The target is a DUF86 domain-containing protein from the DPANN group.

Target sequence: MRFYEVRMVKKDLPYIKHILDSIEKIQRVMKGVSYEQFNDNEDLRELVIRRIEVIGEATKNISDYLKNIYLNVEWKKIAGTRDVLIHAYFNVDNDTIWEIVRDNLPTLKKQILVIKRDLEK

Starting minibinder sequence: SSEGEDAERIRELRRKIDEVVAKDEFSDEDLREIVEYASRISQLMMRVRDEELRRELKRLQRKILRALQR

This is the structural model for those sequences.
Amino acid sequence: MRFYEVRMVKKDLPYIKHILDSIEKIQRVMKGVSYEQFNDNEDLRELVIRRIEVIGEATKNISDYLKNIYLNVEWKKIAGTRDVLIHAYFNVDNDTIWEIVRDNLPTLKKQILVIKRDLEK
Amino acid sequence: SSEGEDAERIRELRRKIDEVVAKDEFSDEDLREIVEYASRISQLMMRVRDEELRRELKRLQRKILRALQR
Repeated sequence: MRFYEVRMVKKDLPYIKHILDSIEKIQRVMKGVSYEQFNDNEDLRELVIRRIEVIGEATKNISDYLKNIYLNVEWKKIAGTRDVLIHAYFNVDNDTIWEIVRDNLPTLKKQILVIKRDLEK
Repeated sequence: SSEGEDAERIRELRRKIDEVVAKDEFSDEDLREIVEYASRISQLMMRVRDEELRRELKRLQRKILRALQR
């Protein structure tokens, strides 16, 4: 990787860290939370939805250069999810948010950790 | 009436959503259409009062979001 290319992807590092931080915050507040507790706690759901939106916004700020290196990450789908959630604010289905947290965020976290490690070398 | 028109709009929207989410991969245009359909769902949710139609709108939103997660 050429020096200016290393410098360019290093500008992505703050956004990579923001994604990771948001995933970890969601995982922390959801630790030990049952589906029933999740459904009964509107404030928790709003916090989780907002953090998912932050993940999508940070994704939009990551360079195309980095995104073309890590094609295993569904960058466009992550951004699209944020766009759908913004429009659906009052009417977001609880089951879908639960599924994102339980099924999708762990995979994304692993992918983001690889990227973060590579950028910090 | 206006609810009959909304039911027809929801049926048309369902057909469009089913067509795009059936694809294995989404082009940039497919993703723009998905977001547009989500916007139409939200607009209808803001004014539709019929509980059956609202349940269908929620089902369509879920289908969209699940397609984006696969």

Every structure and outcome here is a computed prediction, and no binding has been measured.

## Variant 1: L31V+L65F

In the starting binder, Leu31 on helix 2 rests against the target's Lys76, and Leu65 on helix 3 covers the target's Val84, Leu85 and Thr96. The variant comes out far behind in the prediction, so the starting design remains the current lead. No reliable bound arrangement emerges. Valine may be too short or phenylalanine too bulky, but their effects can't be separated.

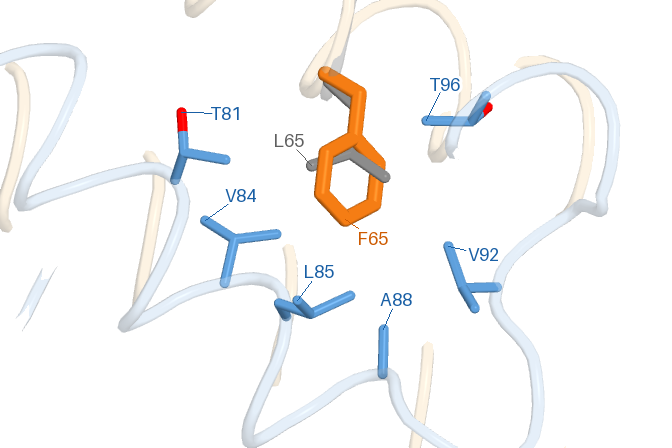
L65F beside target Val84, Leu85 and Thr96, with the old side chain in gray, the new one in orange and the target's residues in blue. Each close-up shows one of several predicted models, with close polar atoms joined by dashes; some don't hold up in repeat predictions, and the text doesn't count them.

## Variant 2: R47K+Q61V

Binder Arg47 on helix 2 has no consistent partner, while Gln61 on helix 3 hydrogen-bonds to the target backbone at Asn91 and Asp93. This variant is predicted to bind more tightly and becomes the current lead.

Val61 nestles against target Ala88, Asn91 and Val92, and binder Leu65 adds contacts with target Thr81 and Val92. Lys47 stays unengaged. A compact nonpolar group plausibly suits this patch better than an amide, though Q61V isn't tested alone.

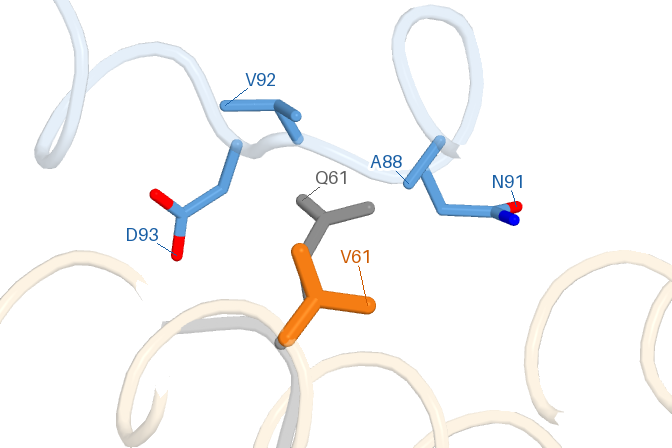
Q61V with target Ala88, Asn91, Val92 and Asp93.

## Variant 3: S42G+L68V

Ser42 on binder helix 2 hydrogen-bonds to the backbone of target His87, and Leu68 on helix 3 lies against target Lys77 and Gly80. Predicted binding is much weaker than for the current lead, and the pair is dropped. The binder can't be placed with confidence. One possibility is that valine, shorter and less comfortable in a helix, can't fill leucine's place.

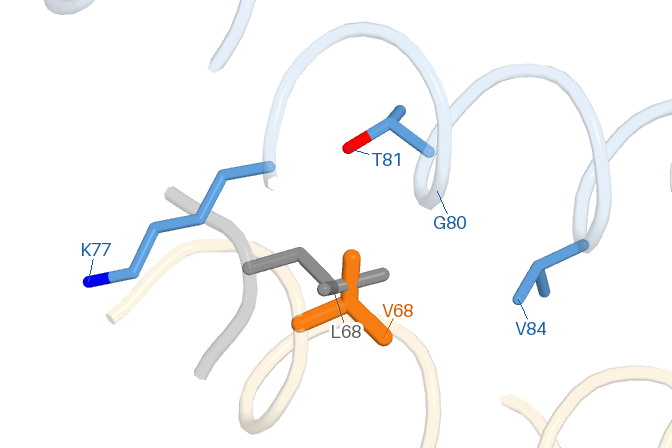
L68V near target Lys77, Gly80, Thr81 and Val84.

## Variant 4: A38Y+R62K+R70K

The binder's Ala38 on helix 2 touches target Val84, and Arg62 on helix 3 forms a salt bridge with target Asp93. The terminal Arg70 hydrogen-bonds through its backbone to target Lys77, despite their like charges. In the prediction, this set falls far behind the current lead. There is no dependable complex to inspect, but a tyrosine ring may not fit where a methyl group sat, and lysine may not reproduce arginine's geometry.

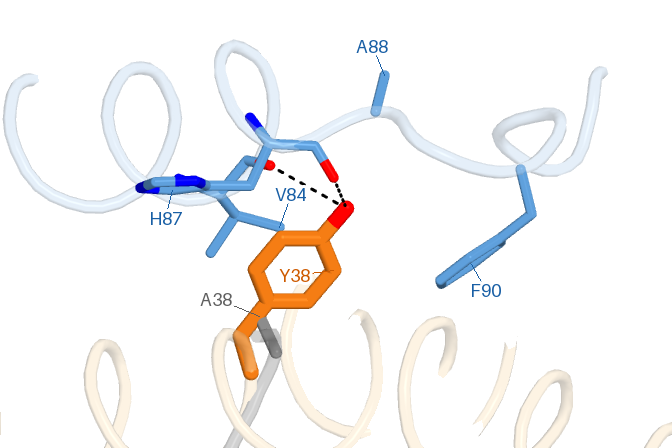
A38Y beside target Val84, His87, Ala88 and Phe90.

## Variant 5: V35I+I41K+L65F

On binder helix 2, Val35 meets target Asp83 and Ile41 grazes target Asn91. Binder Leu65 sits among target Thr81, Val84, Leu85, Val92 and Thr96. The variant is predicted to bind far more weakly, and the current lead stays. As in variant 1, a design with Phe65 finds no convincing placement. That suggests the site is too snug for a ring, although the new charge at 41 could also contribute.

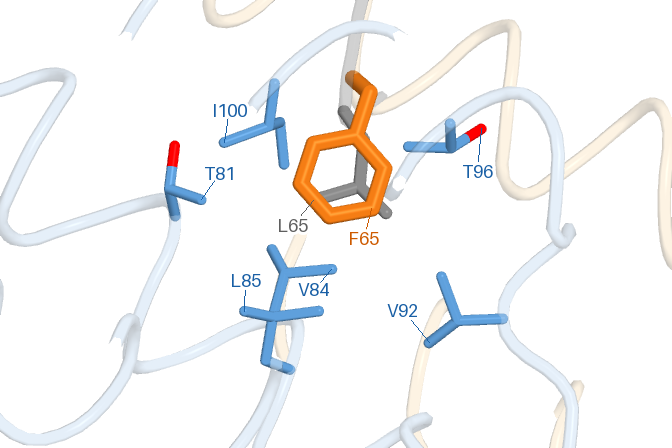
L65F among target Thr81, Val84, Leu85, Val92, Thr96 and Ile100.

## Variant 6: A38G+S42G+Q69M

Binder Ala38 contacts target Val84, and Ser42 bonds to the target's His87 backbone. Gln69, at the end of binder helix 3, hydrogen-bonds to target Thr81, leans on Ile100 and makes a backbone bond to Asn104. The combination comes out behind the current lead in the prediction.

Both glycines only skim the target around His87. Met69 touches target Thr96, Ile100 and Asn104 and keeps the backbone bond, but loses the bond to Thr81. That loss may matter, as may removing the Ala38 methyl or loosening one helix with two glycines.

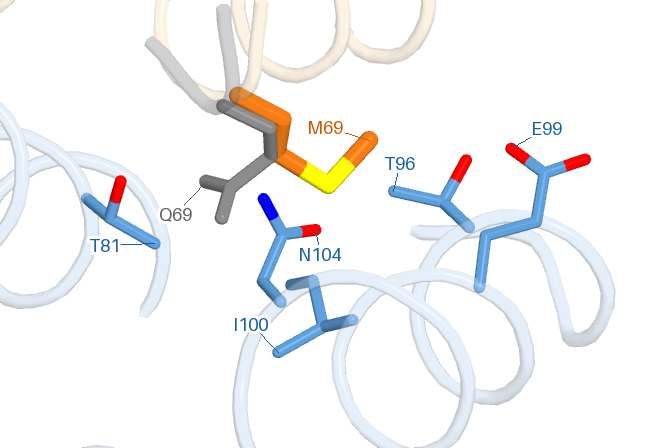
Q69M with target Thr81, Thr96, Ile100 and Asn104.

## Variant 7: R62N+L68D+Q69P

These mutations all fall on binder helix 3, where Arg62 pairs with target Asp93, Leu68 covers target Lys77 and Gly80, and Gln69 bonds to target Thr81 and Asn104. The prediction puts the variant far behind the current lead, with no trustworthy binding mode. Proline has no backbone NH and aspartate is a poor helix former, so the helix end may fray while also losing its original contacts.

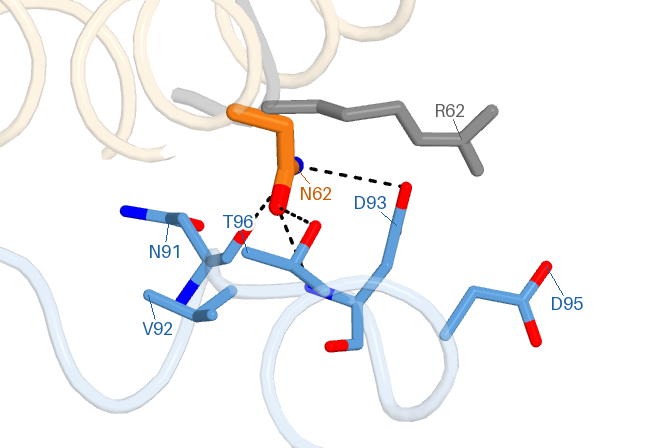
R62N near target Asp93, Asp95 and Thr96.

## Variant 8: L31Y+V35I

Both mutations enlarge side chains on binder helix 2, where Leu31 touches target Lys76 and Val35 touches target Asp83. The variant is predicted to bind more weakly than the current lead and isn't kept.

Tyr31 reaches target Lys76 and Lys77, Ile35 retains Asp83, and binder Arg62 gains a salt bridge to target Glu99. These contacts don't explain the result, a reminder that touching more of the target need not help.

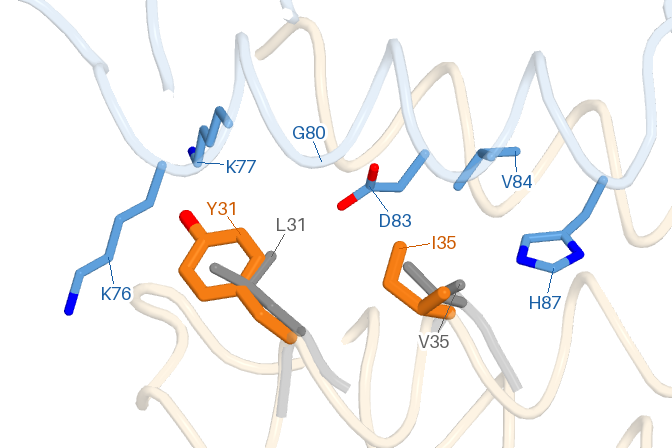
L31Y+V35I facing target Lys76, Lys77, Gly80 and Asp83.

## Variant 9: R62V+R66H+L68I

On binder helix 3, Arg62 and Arg66 form salt bridges with target Asp93 and Glu99 respectively, and Leu68 lies over target Lys77 and Gly80. Much weaker binding is predicted, leaving the current lead in place. The complex is too uncertain to read. Valine and a mostly neutral histidine would remove positive charge opposite an acidic patch, a plausible cost, though isoleucine's different branching may matter too.

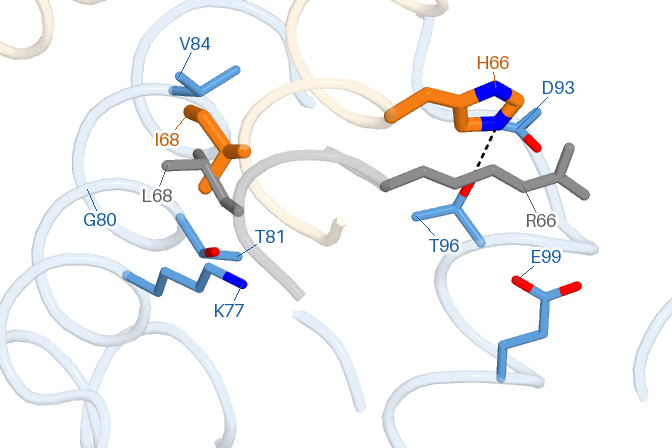
R66H+L68I with target Lys77, Gly80, Thr96 and Glu99.

## Variant 10: D24Q+L65Q

Asp24, in a binder loop, only brushes target Lys77, whereas Leu65 is surrounded by target Thr81, Val84, Leu85, Val92 and Thr96. This pair lands far behind the current lead in the prediction and has no well-defined position on the target. Placing a polar amide on that largely nonpolar patch seems the likelier cause, since it must shed water for little return, but D24Q can't be excluded.

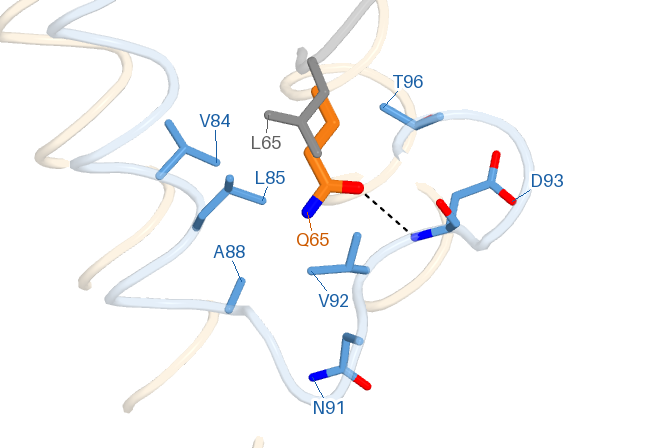
L65Q among target Val84, Leu85, Val92 and Thr96.

## Variant 11: F26L+L31I+M45S

The binder's loop residue Phe26 rests on target Lys77. On helix 2, Leu31 meets target Lys76 and Met45 meets target Asn91. The variant comes out ahead in the prediction, and all three mutations pass into the current lead.

Leu26 keeps the Lys77 contact, Ile31 spans both target lysines, and Ser45 hydrogen-bonds to Asn91. Binder Asp28, Val35 and Ile41 gain packing against target Lys76, Gly80 and Asn91 respectively, while binder Ser39 eases off target His87. A small hydroxyl may suit the asparagine's amide, and isoleucine the lysines' hydrocarbon stems, but the credit belongs to the set.

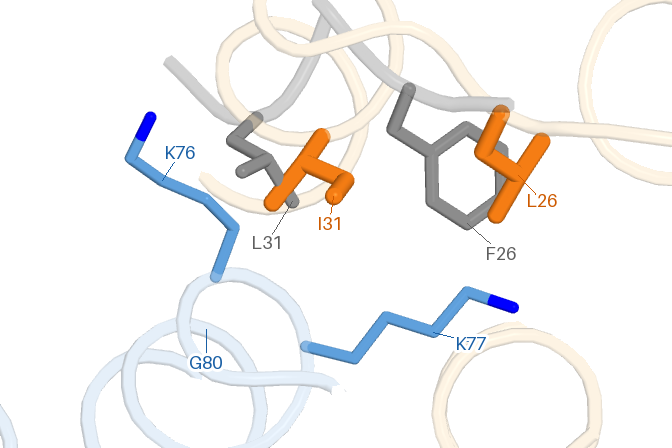
F26L+L31I beside target Lys76, Lys77 and Gly80.

## Variant 12: S39A+D50N+V61Q

Ser39 on binder helix 2 just grazes target His87, loop residue Asp50 has no regular partner, and Val61 sits against target Ala88, Asn91 and Val92. Predicted binding is weaker, so the current lead is unchanged.

Ala39 settles onto His87 and Asn50 stays free. Gln61 regains its bonds to the target backbone at Asn91 and Asp93. Some other packing is gained, but binder Val35 loses target Gly80, and binder Ile41 and Lys58 lose target Asn91. With variant 2, this suggests that valine's fit outweighs glutamine's hydrogen bonds, although neither comparison isolates it.

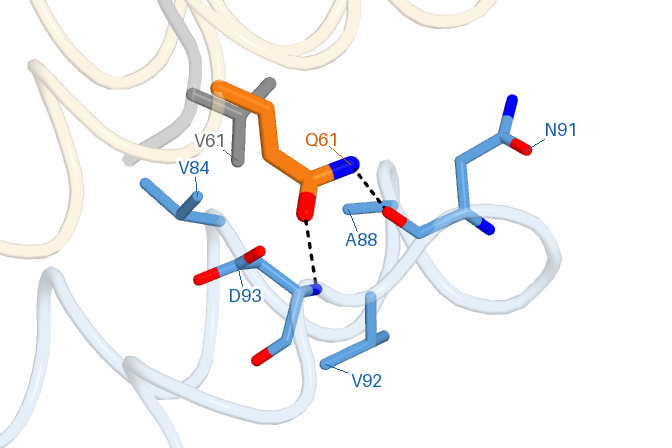
V61Q with target Ala88, Asn91, Val92 and Asp93.

## Variant 13: L68E+Q69S

Binder Leu68 leans on target Lys77, and its neighbor Gln69 engages target Thr81, Ile100 and Asn104. The variant is predicted to bind much more weakly than the current lead. Glutamate near a lysine might look attractive, yet no credible complex forms. Position 68 may need nonpolar contact more than charge pairing, and serine is probably too short to stand in for glutamine.

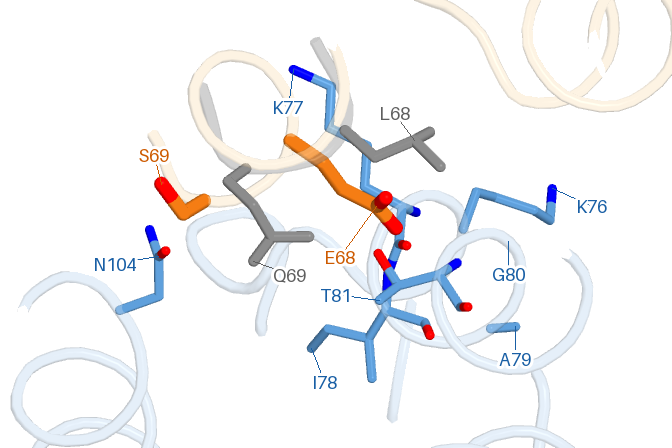
L68E+Q69S laid onto the earlier design's pose, near target Lys77, Gly80, Thr81 and Asn104.

## Variant 14: L65V+R66M

The binder's Leu65 fills the patch around target Val84, Leu85 and Val92, while Arg66 pairs with target Glu99. The prediction places this variant behind the current lead.

Val65 touches only target Thr96 and Ile100, and Met66 lies against target Thr96 and Glu99 with no salt bridge. Binder Arg62 picks up bonds to those last two residues, and binder Leu68 reaches target Thr81. Apparently these gains don't make up for a less filled patch and a lost charge.

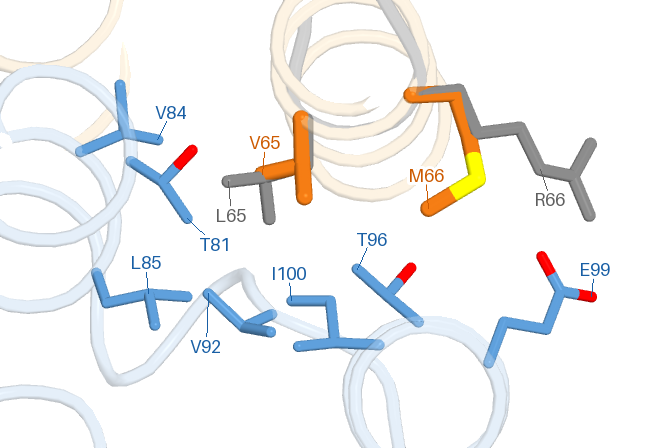
L65V+R66M with target Val84, Leu85, Thr96, Glu99 and Ile100.

## Variant 15: I41K+S45A+R70Q

Binder Ile41 and Ser45 both engage target Asn91, by packing and by a hydrogen bond respectively, and the backbone of Arg70 bonds to target Lys77. This set trails far behind the current lead in the prediction, and its placement is unresolved. Glutamine could in principle keep a backbone bond, so suspicion leans toward the lost hydroxyl and added charge near Asn91.

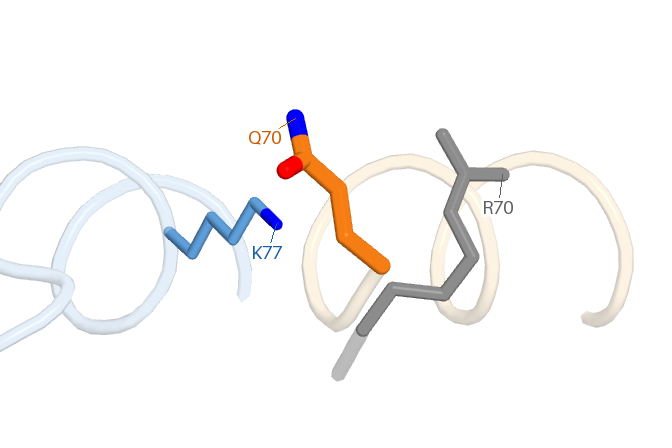
R70Q next to target Lys77.

## Variant 16: K58R+R62E+Q69K

Along binder helix 3, Lys58 touches target Asn91, Arg62 pairs with target Asp93, and Gln69 bonds to target Thr81 and Asn104. Binding is predicted to be far weaker, and the current lead stands.

Arg58 keeps its contact. Glu62 hydrogen-bonds to target Thr96 and the Asp93 backbone, but brings a negative charge close to that aspartate. Lys69 trades its hydrogen bonds for a salt bridge with target Glu99, and binder Leu26, Ile41 and Val61 each lose some packing. Repulsion at 62 and the lost bonds at 69 are both likely contributors.

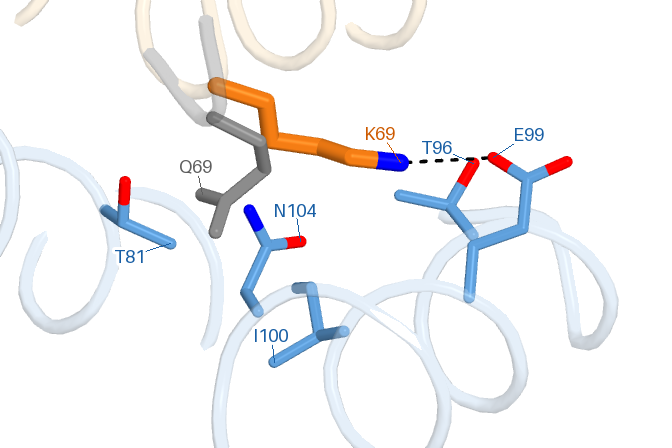
Q69K with target Thr81, Glu99, Ile100 and Asn104.

## Variant 17: I41K+L68V

Binder Ile41 rests against target Asn91, and Leu68 against target Lys77. Compared with the current lead, the variant comes out far behind in the prediction, with no reliable docked structure. Each mutation has appeared in other poorly predicted designs, which fits a preference for the original hydrophobic side chains but doesn't show which matters more.

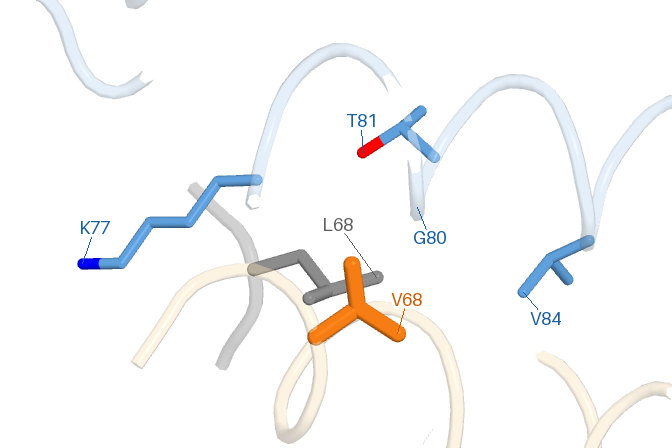
L68V beside target Lys77, Gly80, Thr81 and Val84.

## Variant 18: A38N+R66Y

The methyl of binder Ala38 sits on target Val84, and Arg66 makes its salt bridge to target Glu99. The variant is predicted to bind much more weakly than the current lead.

Asn38 keeps Val84 and bonds to its backbone, while Tyr66 contacts and hydrogen-bonds to Glu99. However, binder Leu26, Ile41 and Val61 lose packing with target Lys77, Asn91 and Ala88 respectively, and binder Arg70 approaches the like-charged Lys77. The larger residue at 38 may wedge the surfaces apart, and a neutral hydrogen bond may be a poor substitute for the charge pair.

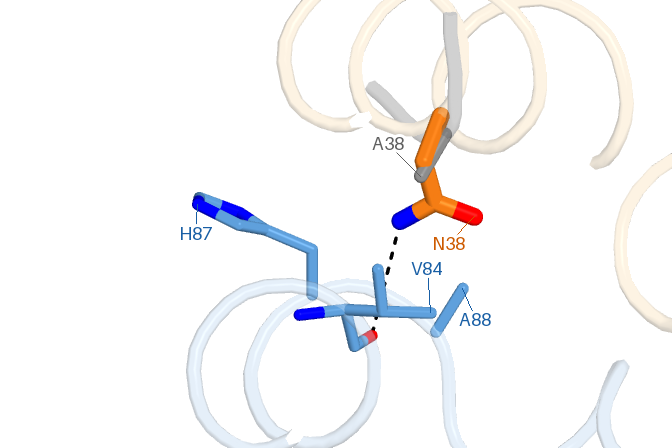
A38N against target Val84, His87 and Ala88.

## Variant 19: R9E+S42G

Arg9 on binder helix 1 has no lasting contact with the target, and Ser42 hydrogen-bonds to the backbone of target His87. Tighter binding is predicted, and the variant becomes the current lead.

Glu9 stays off the interface, and Gly42 lightly brushes target His87, Ala88 and Asn91. Binder Ser39 regains His87, while binder Leu26 and Ile64 lose target Lys77 and Val84 respectively. The contacts don't clearly explain the gain. Glycine may allow a closer approach, or Glu9 may act through the binder's own charge balance. The setbacks with S42G in variants 3 and 6 may therefore reflect the accompanying mutations or the earlier background.

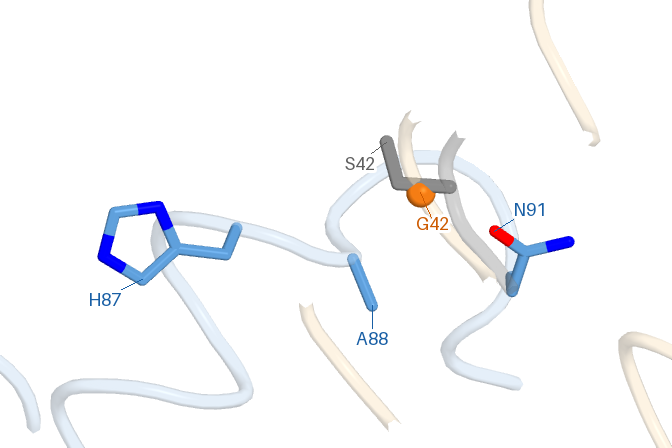
S42G beside target His87, Ala88 and Asn91.

## The resulting design and what the predictions favor

Variant 19 is the best design overall. It carries R9E+F26L+L31I+S42G+M45S+R47K+Q61V and comes out far ahead of the start in the prediction, with a confidently modelled interface.

Final sequence: SSEGEDAEEIRELRRKIDEVVAKDELSDEDIREIVEYASRIGQLSMKVRDEELRRELKRLVRKILRALQR

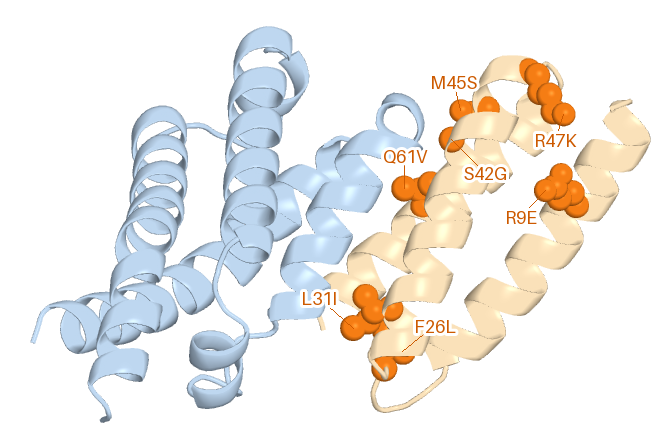
The final complex, with the target in pale blue, the binder in pale orange and the side chains that differ from the start as orange spheres.

Every variant combines mutations, so preferences at single positions are inferences. On binder helix 3, the predictions favor closely sized aliphatic side chains: Val61 against target Ala88 and Val92, Leu65 among target Thr81, Val84, Val92 and Thr96, and Leu68 over target Lys77 and Gly80. Every design that replaces either leucine falls behind, even when the swap is conservative.

Around this center, they favor positive charge at binder positions 62 and 66, where arginines meet target Asp93, Asp95 and Glu99, and a glutamine at 69 that can hydrogen-bond to target Thr81.

On binder helix 2, they favor aliphatic residues at 31, 35 and 41, small ones at 38 and 42 where the helix passes target Val84 and His87, and a small polar one at 45 facing target Asn91. They argue against extra bulk at 38, lysine at 41, an aromatic or polar side chain at 65, negative charge at 62 or 68, and new hydrogen bonds that come at the expense of existing packing.